# Designing a helical minibinder for a DUF1902 protein

A tryptophan stands out on one strand of this target, a DUF1902 domain-containing protein from Gammaproteobacteria. Around it lie glutamates, a polar loop and a helical surface rich in acidic side chains. The binder facing this site is a helical protein of 89 residues. All structures and outcomes here come from computation, and none has been measured.

Target sequence: MQIPTEVASSVGQPRLASVSEPRHRALTVQLTLEPQRPRSRKPHQARTVIEAHCLKPFEMEQQNNGDYHIEVPATSDEQLDEMMDDLIDETHRIASDKACWVETLITDPATGQAWD

Starting binder: QSREERRFLRRIKKDTVREYRRRERRAEEEGEEVDEEVEERLALQSFNEIAEQFRGTEDYQRFKGALGEVYREILRQIQGARGRLRRRQ

Every edit is to the binder. Each variant is made from the running best, the top design so far, and compared with it.

## Helix 1 and the acidic surface

Does the variant with Arg10 to Ala and Glu39 to Val gain or lose predicted affinity?

Result: It loses a great deal. In the starting design, Arg10 on helix 1 forms salt bridges with the target's Asp85 and Asp89, lies against Ile88 and His92, and hydrogen bonds to the backbone of Asp116. Glu39, on helix 2, pairs with the target's Arg37. Both replacements are short and uncharged, and the variant cannot be placed reliably on the target. The two edits' effects can't be separated here.

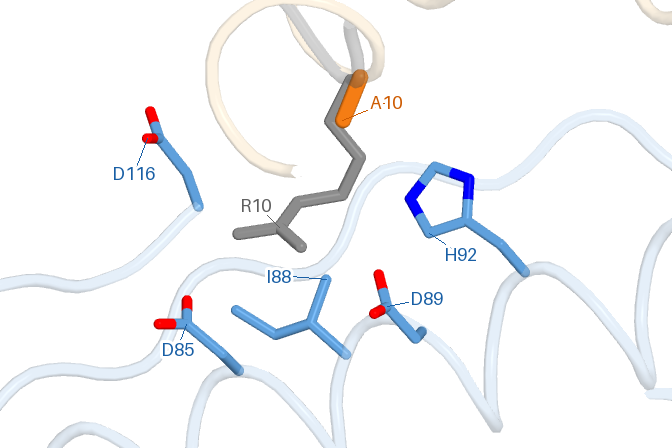
Arg10 to Ala laid onto the earlier pose, with the old side chain gray, the new one orange and the target's Asp85, Ile88, Asp89, His92 and Asp116 blue. Only one of the repeated predictions is pictured each time, with dashes for its possible hydrogen bonds; only those that persist from model to model count as bonds in the text.

Claim: Lys14 to Ala with Glu39 to Met makes a better predicted binder. Agree or disagree?

Result: Disagree; it is predicted to bind worse. Lys14, on helix 1, rests against the target's Glu103 and forms a salt bridge with Asp116. Neither new residue keeps a lasting contact, and the binder's Arg7 no longer leans on the target's Asp85. Either edit could be responsible.

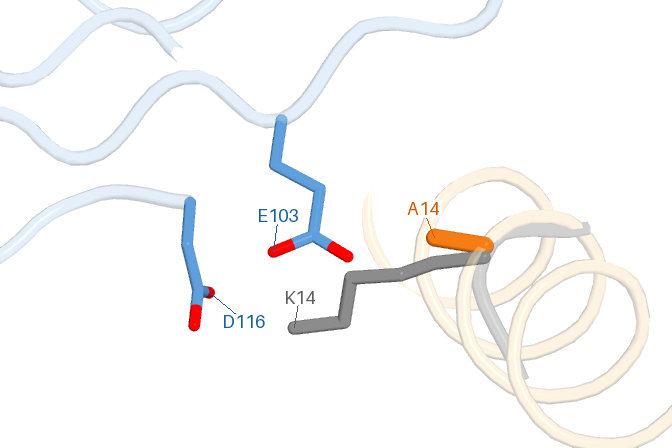
Lys14 to Ala beside the target's Glu103 and Asp116.

Does Arg10 to Asn make the binder less effective in the model?

Result: Yes, far less effective. No dependable pose emerges, and this time the loss belongs to position 10 alone. Asparagine can hydrogen bond, but it probably lacks the charge and reach to tie the target's Asp85 and Asp89 to the backbone of Asp116.

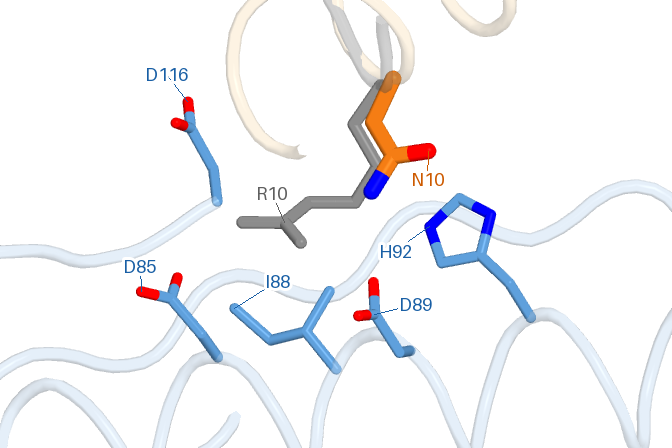
Arg10 to Asn laid onto the earlier pose, among the target's Asp85, Ile88, Asp89, His92 and Asp116.

## Helix 3 and the tryptophan

Which is predicted to bind more tightly, the Gln77 to Glu variant or the running best?

Result: The variant, which becomes the running best. Gln77, on helix 3, hydrogen bonds to the target's Ser96 and sits against Trp101. Glutamate keeps both contacts and adds a hydrogen bond to Gln36. It has nearly the same shape as glutamine, and its carboxylate is a stronger hydrogen bond acceptor, which may suit these polar neighbours.

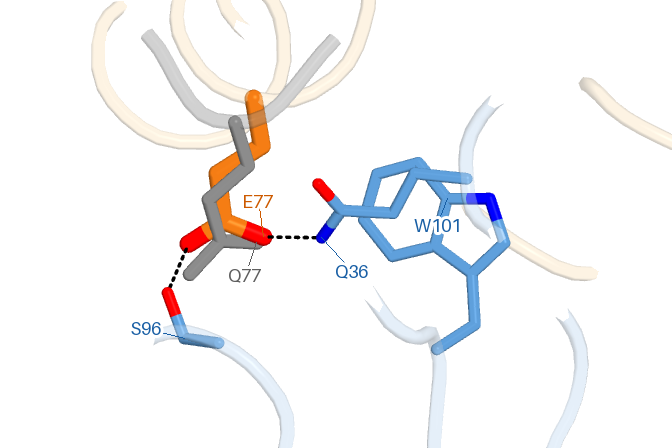
Gln77 to Glu with the target's Gln36, Ser96 and Trp101.

Is predicted binding preserved, improved or reduced after Glu77 to Lys?

Result: Sharply reduced. The model no longer settles on a trustworthy complex. Lysine reverses the charge and cannot accept hydrogen bonds, so it is probably a poor substitute between the target's Gln36 and Ser96.

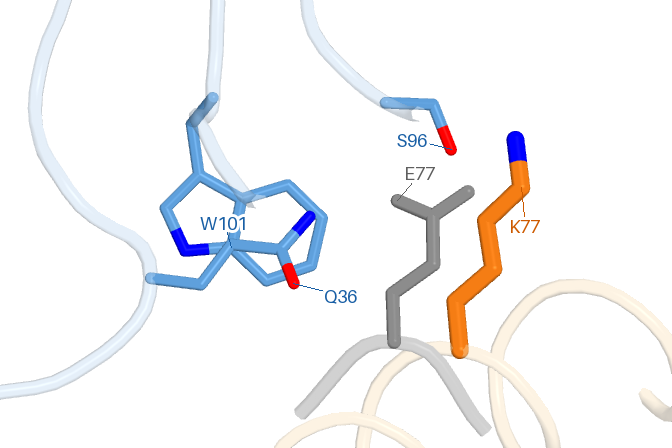
Glu77 to Lys near the target's Gln36, Ser96 and Trp101.

Does the Ala66 to Ser variant gain or lose predicted affinity?

Result: Neither; predicted affinity is about the same. Position 66 is also on helix 3, but neither alanine nor serine stays in touch with the target. The added hydroxyl has no evident partner there, and Ala66 stays.

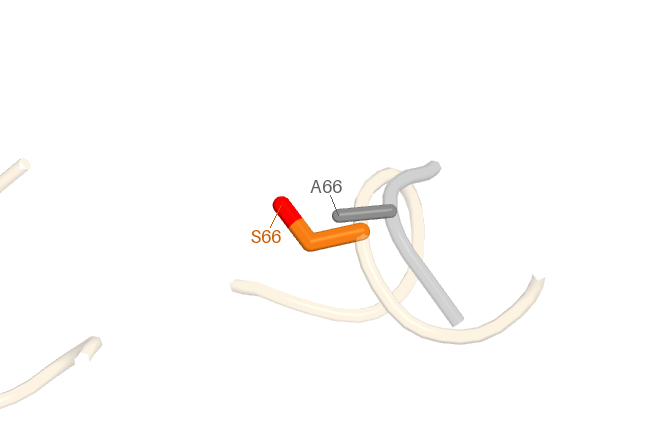
Ala66 to Ser, with no target residue close enough to draw.

## Across the target's helices and strands

Claim: Lys14 to Tyr with Glu39 to Asp improves predicted binding. Agree or disagree?

Result: Disagree; it is predicted to bind far worse. The binder shifts, and Tyr14 meets the target's His92 instead of Glu103 and Asp116. Asp39 keeps the negative charge but loses the salt bridge to the target's Arg37. A bulky ring at 14, a shorter acid at 39, or both could be the cause.

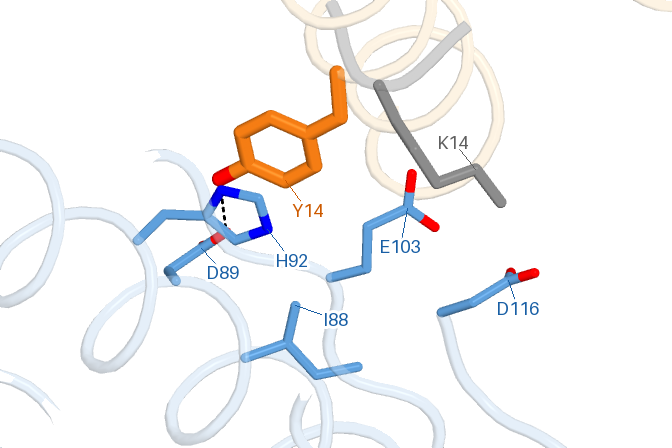
Lys14 to Tyr with the target's Ile88, Asp89, His92, Glu103 and Asp116.

Do Arg10 to Asn and Ile78 to Met together make the binder less effective in the model?

Result: Yes, much less effective. Ile78, on helix 3, lies against the target's Trp101 in the running best, while Arg10 still bridges Asp85 and Asp89. The variant has no credible placement. Asn10 already had this effect alone in the starting design, so we learn little about methionine at 78.

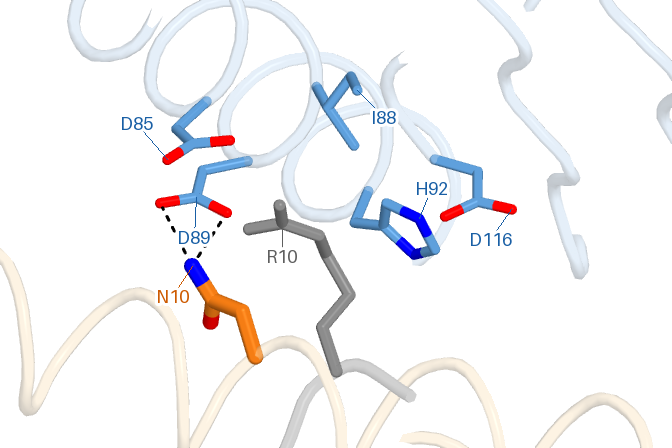
Arg10 to Asn by the target's Asp85, Ile88, Asp89, His92 and Asp116.

Which has the tighter predicted binding, the Glu77 to Trp variant or the running best?

Result: The running best, by a wide margin. Trp77 still touches the target's Trp101, but the hydrogen bonds to Gln36 and Ser96 are gone. The binder moves, and its Lys14 comes away from the target's Glu103. A large aromatic ring seems unable to make up for the polar contacts it displaces.

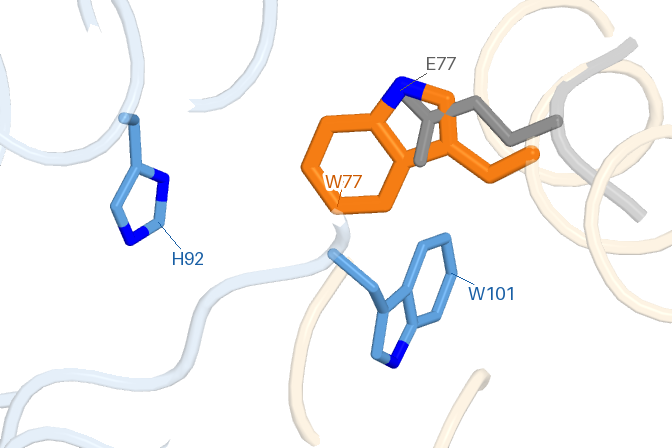
Glu77 to Trp near the target's His92 and Trp101, with the old binder laid onto the new pose.

Is predicted binding preserved, improved or reduced after Arg21 to Tyr?

Result: Greatly reduced. Arg21, on helix 1, lies along the target's Glu34 and Trp101 and forms a salt bridge with Glu34. With tyrosine, the binder's position becomes uncertain. Arginine probably fits because its flat, charged tip can serve both an acid and an aromatic ring, whereas tyrosine offers no charge.

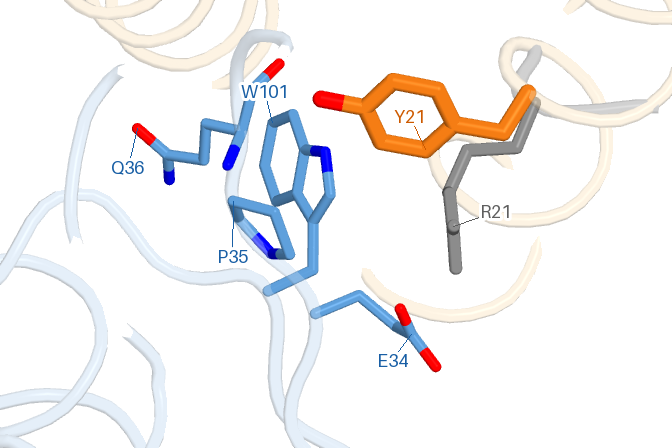
Arg21 to Tyr laid onto the earlier pose, beside the target's Glu34, Pro35, Gln36 and Trp101.

Does the Glu77 to Arg variant gain or lose predicted affinity?

Result: It loses heavily. Arg77 touches and hydrogen bonds to the target's Ser96 but gives up Gln36 and Trp101. On helix 1, Lys14 and Arg21 no longer rest against the target's Glu103 and Glu34, respectively. Together with the lysine variant, this suggests that a long, positive side chain fits badly at 77, however acidic the target is elsewhere.

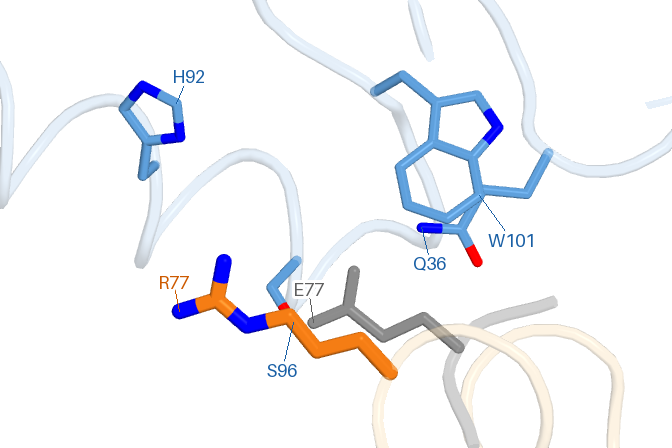
Glu77 to Arg with the target's Gln36, His92, Ser96 and Trp101.

Claim: the Arg6 to Glu variant is a better predicted binder. Agree or disagree?

Result: Disagree; it is predicted to be far worse. Arg6, early in helix 1, forms salt bridges with the target's Asp86 and Asp89. Glutamate puts a negative charge opposite those acids, likely turning attraction into repulsion, and no convincing complex is found.

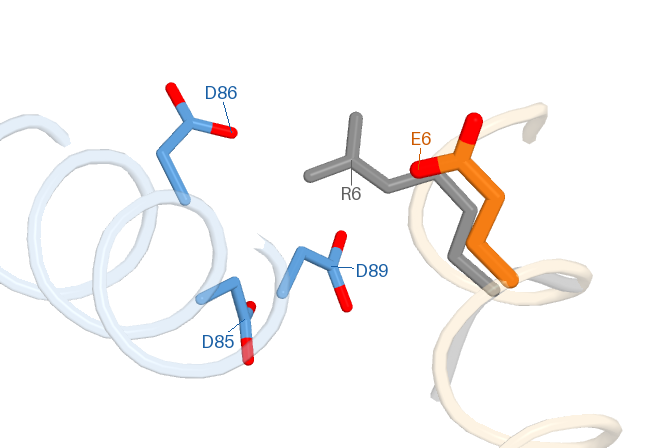
Arg6 to Glu laid onto the earlier pose, facing the target's Asp85, Asp86 and Asp89.

Do Lys14 to Glu and Glu77 to Asp together make the binder less effective in the model?

Result: Yes, far less effective. The binder adopts a different pose. Glu14 leaves the target's Glu103 and Asp116 to hydrogen bond with His92 and touch Trp101, while Asp77 keeps only the bond to Ser96. Charge repulsion at 14 and lost reach at 77 are both plausible, but this variant can't distinguish them.

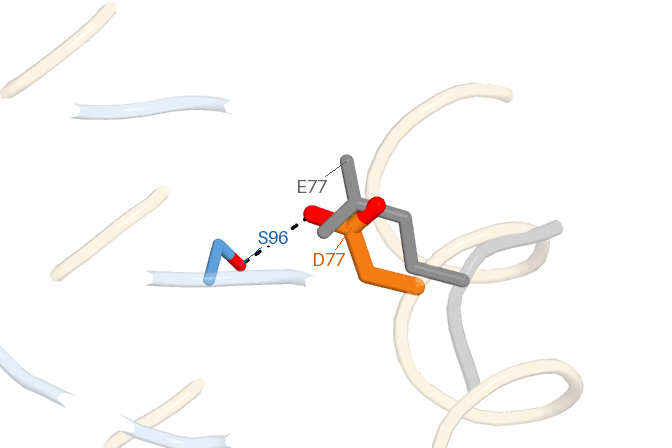
Glu77 to Asp near the target's Ser96, with the old binder laid onto the new pose.

## Around the target's strands and loop

Which is predicted to bind more tightly, the Ile78 to Tyr variant or the running best?

Result: The running best; the variant is plainly weaker in the model. Isoleucine rests against the target's Trp101, whereas tyrosine loses that contact and only grazes Gln36. The compact, branched side chain appears to fit the tryptophan better than a long, rigid ring does.

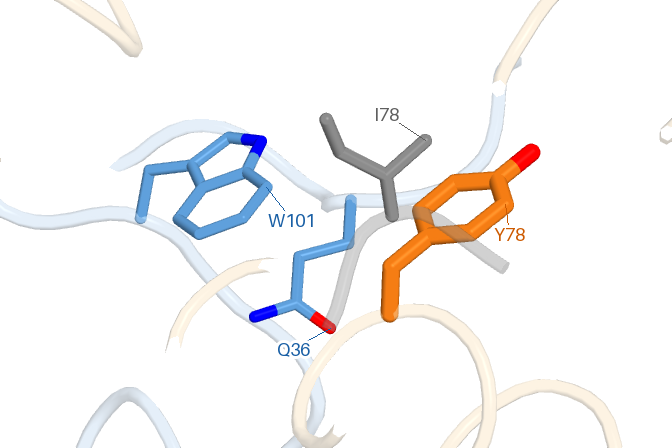
Ile78 to Tyr with the target's Gln36 and Trp101.

Is predicted binding preserved, improved or reduced after Lys14 to Leu?

Result: Preserved, with little to choose between them. Leucine gives up the salt bridge to the target's Asp116 but still lies against Glu103. The positive charge therefore looks dispensable, at least when an aliphatic side chain maintains that contact. Lys14 stays in the running best.

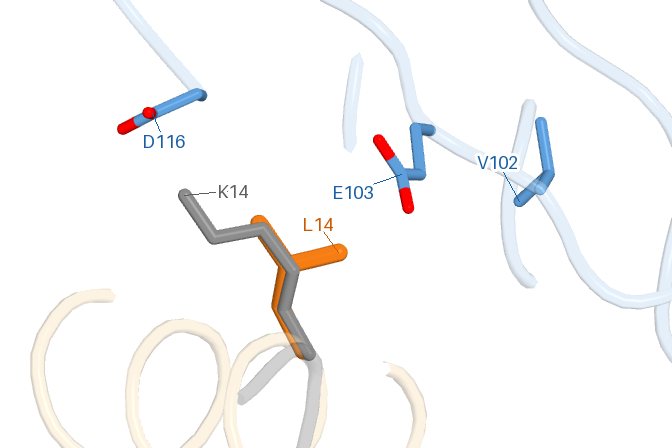
Lys14 to Leu beside the target's Val102, Glu103 and Asp116.

Does the Glu24 to Arg variant gain or lose predicted affinity?

Result: It gains a great deal and becomes the running best. Glu24, on helix 1, has no lasting target contact, and Arg24 only brushes the target's Pro38. Elsewhere, the binder's Arg3 gains a salt bridge to the target's Asp81. Glu77 trades its hydrogen bonds to the target's Gln36 and Ser96 for one to Trp101, and now rests against Gln36.

The light touch at 24 doesn't explain so large a gain. A more positive binder may simply suit this acidic site.

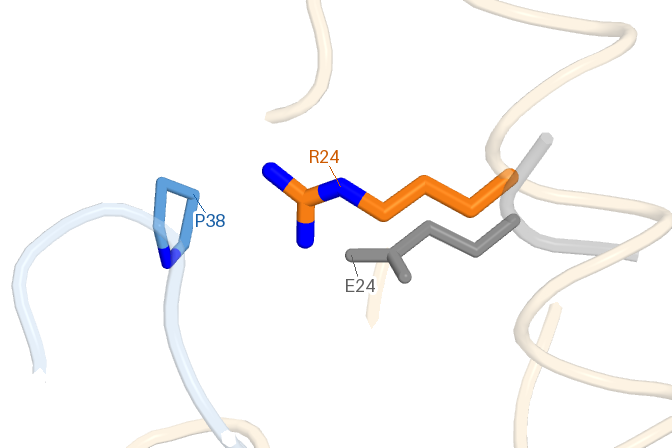
Glu24 to Arg near the target's Pro38.

Claim: Lys14 to Val with Ala81 to Pro makes a better predicted binder. Agree or disagree?

Result: Agree; it is predicted to bind better, and both edits are carried forward. Like leucine, Val14 stays against the target's Glu103 without the bridge to Asp116. The binder's position 81, in a loop, goes from no lasting contact to a faint one with the target's Arg37. Glu77 gains a backbone hydrogen bond to Arg37 as the binder's Gln79 loses one, and Arg18 stops leaning on the target's Glu103, though it remains salt-bridged to it.

Valine may fit snugly, or proline may steady the loop, but neither edit can be credited alone.

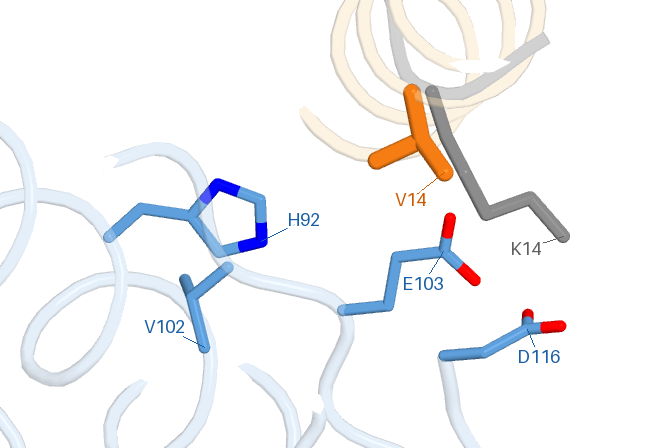
Lys14 to Val with the target's His92, Val102, Glu103 and Asp116.

Does Arg18 to Ser make the binder less effective in the model?

Result: Yes, far less effective. Arg18, on helix 1, supplies the salt bridge to the target's Glu103, and with serine the model finds no secure placement. Serine is short and neutral, so it probably leaves that acid without a partner. Arg18 stays.

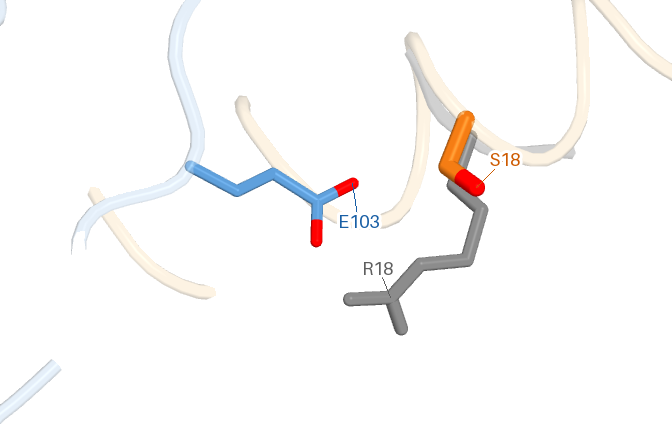
Arg18 to Ser laid onto the earlier pose, opposite the target's Glu103.

## What this target wants

The best design overall carries Lys14 to Val, Glu24 to Arg, Gln77 to Glu and Ala81 to Pro. It is predicted to bind far better than the starting design, with a confidently modelled interface.

Final binder: QSREERRFLRRIKVDTVREYRRRRRRAEEEGEEVDEEVEERLALQSFNEIAEQFRGTEDYQRFKGALGEVYREILREIQGPRGRLRRRQ

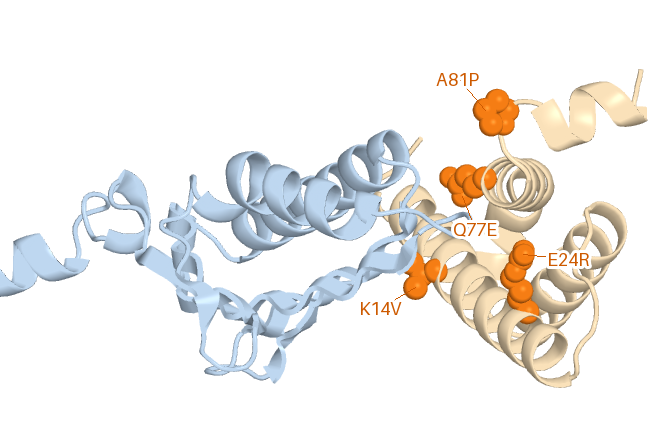
The whole final complex, with the target pale blue, the binder pale orange and the side chains that differ from the start as orange spheres.

The predictions favor a row of arginines along helix 1. The binder's Arg6 pairs with the target's Asp86 and Asp89, Arg10 with Asp85 and Asp89, Arg18 with Glu103, and Arg21 with Glu34. Every replacement tried at these positions brings a large predicted loss. The binder's Arg3, Arg7 and Arg11 add salt bridges in the final model but are untested. Arginine is also favored over glutamate at 24, despite making little contact.

The target's Trp101 is covered by the binder's Val17, Tyr20, Arg21, Glu77 and Ile78. Here the predictions favor isoleucine over tyrosine at 78. At 77 they favor glutamate, with its moderate length and ability to accept hydrogen bonds, ahead of glutamine and well ahead of lysine, arginine or tryptophan.

Position 14 can do without its charge when an aliphatic side chain lies against the target's Glu103: leucine holds level, and valine is favored in combination with Pro81. Alanine, tyrosine and glutamate at 14 appear only in weaker double variants, as do all replacements of Glu39, so their individual effects remain open.

Above all, the predictions argue against removing the arginines that meet the target's acids, placing a positive charge at 77, or crowding the target's Trp101 with aromatic rings at 21, 77 or 78.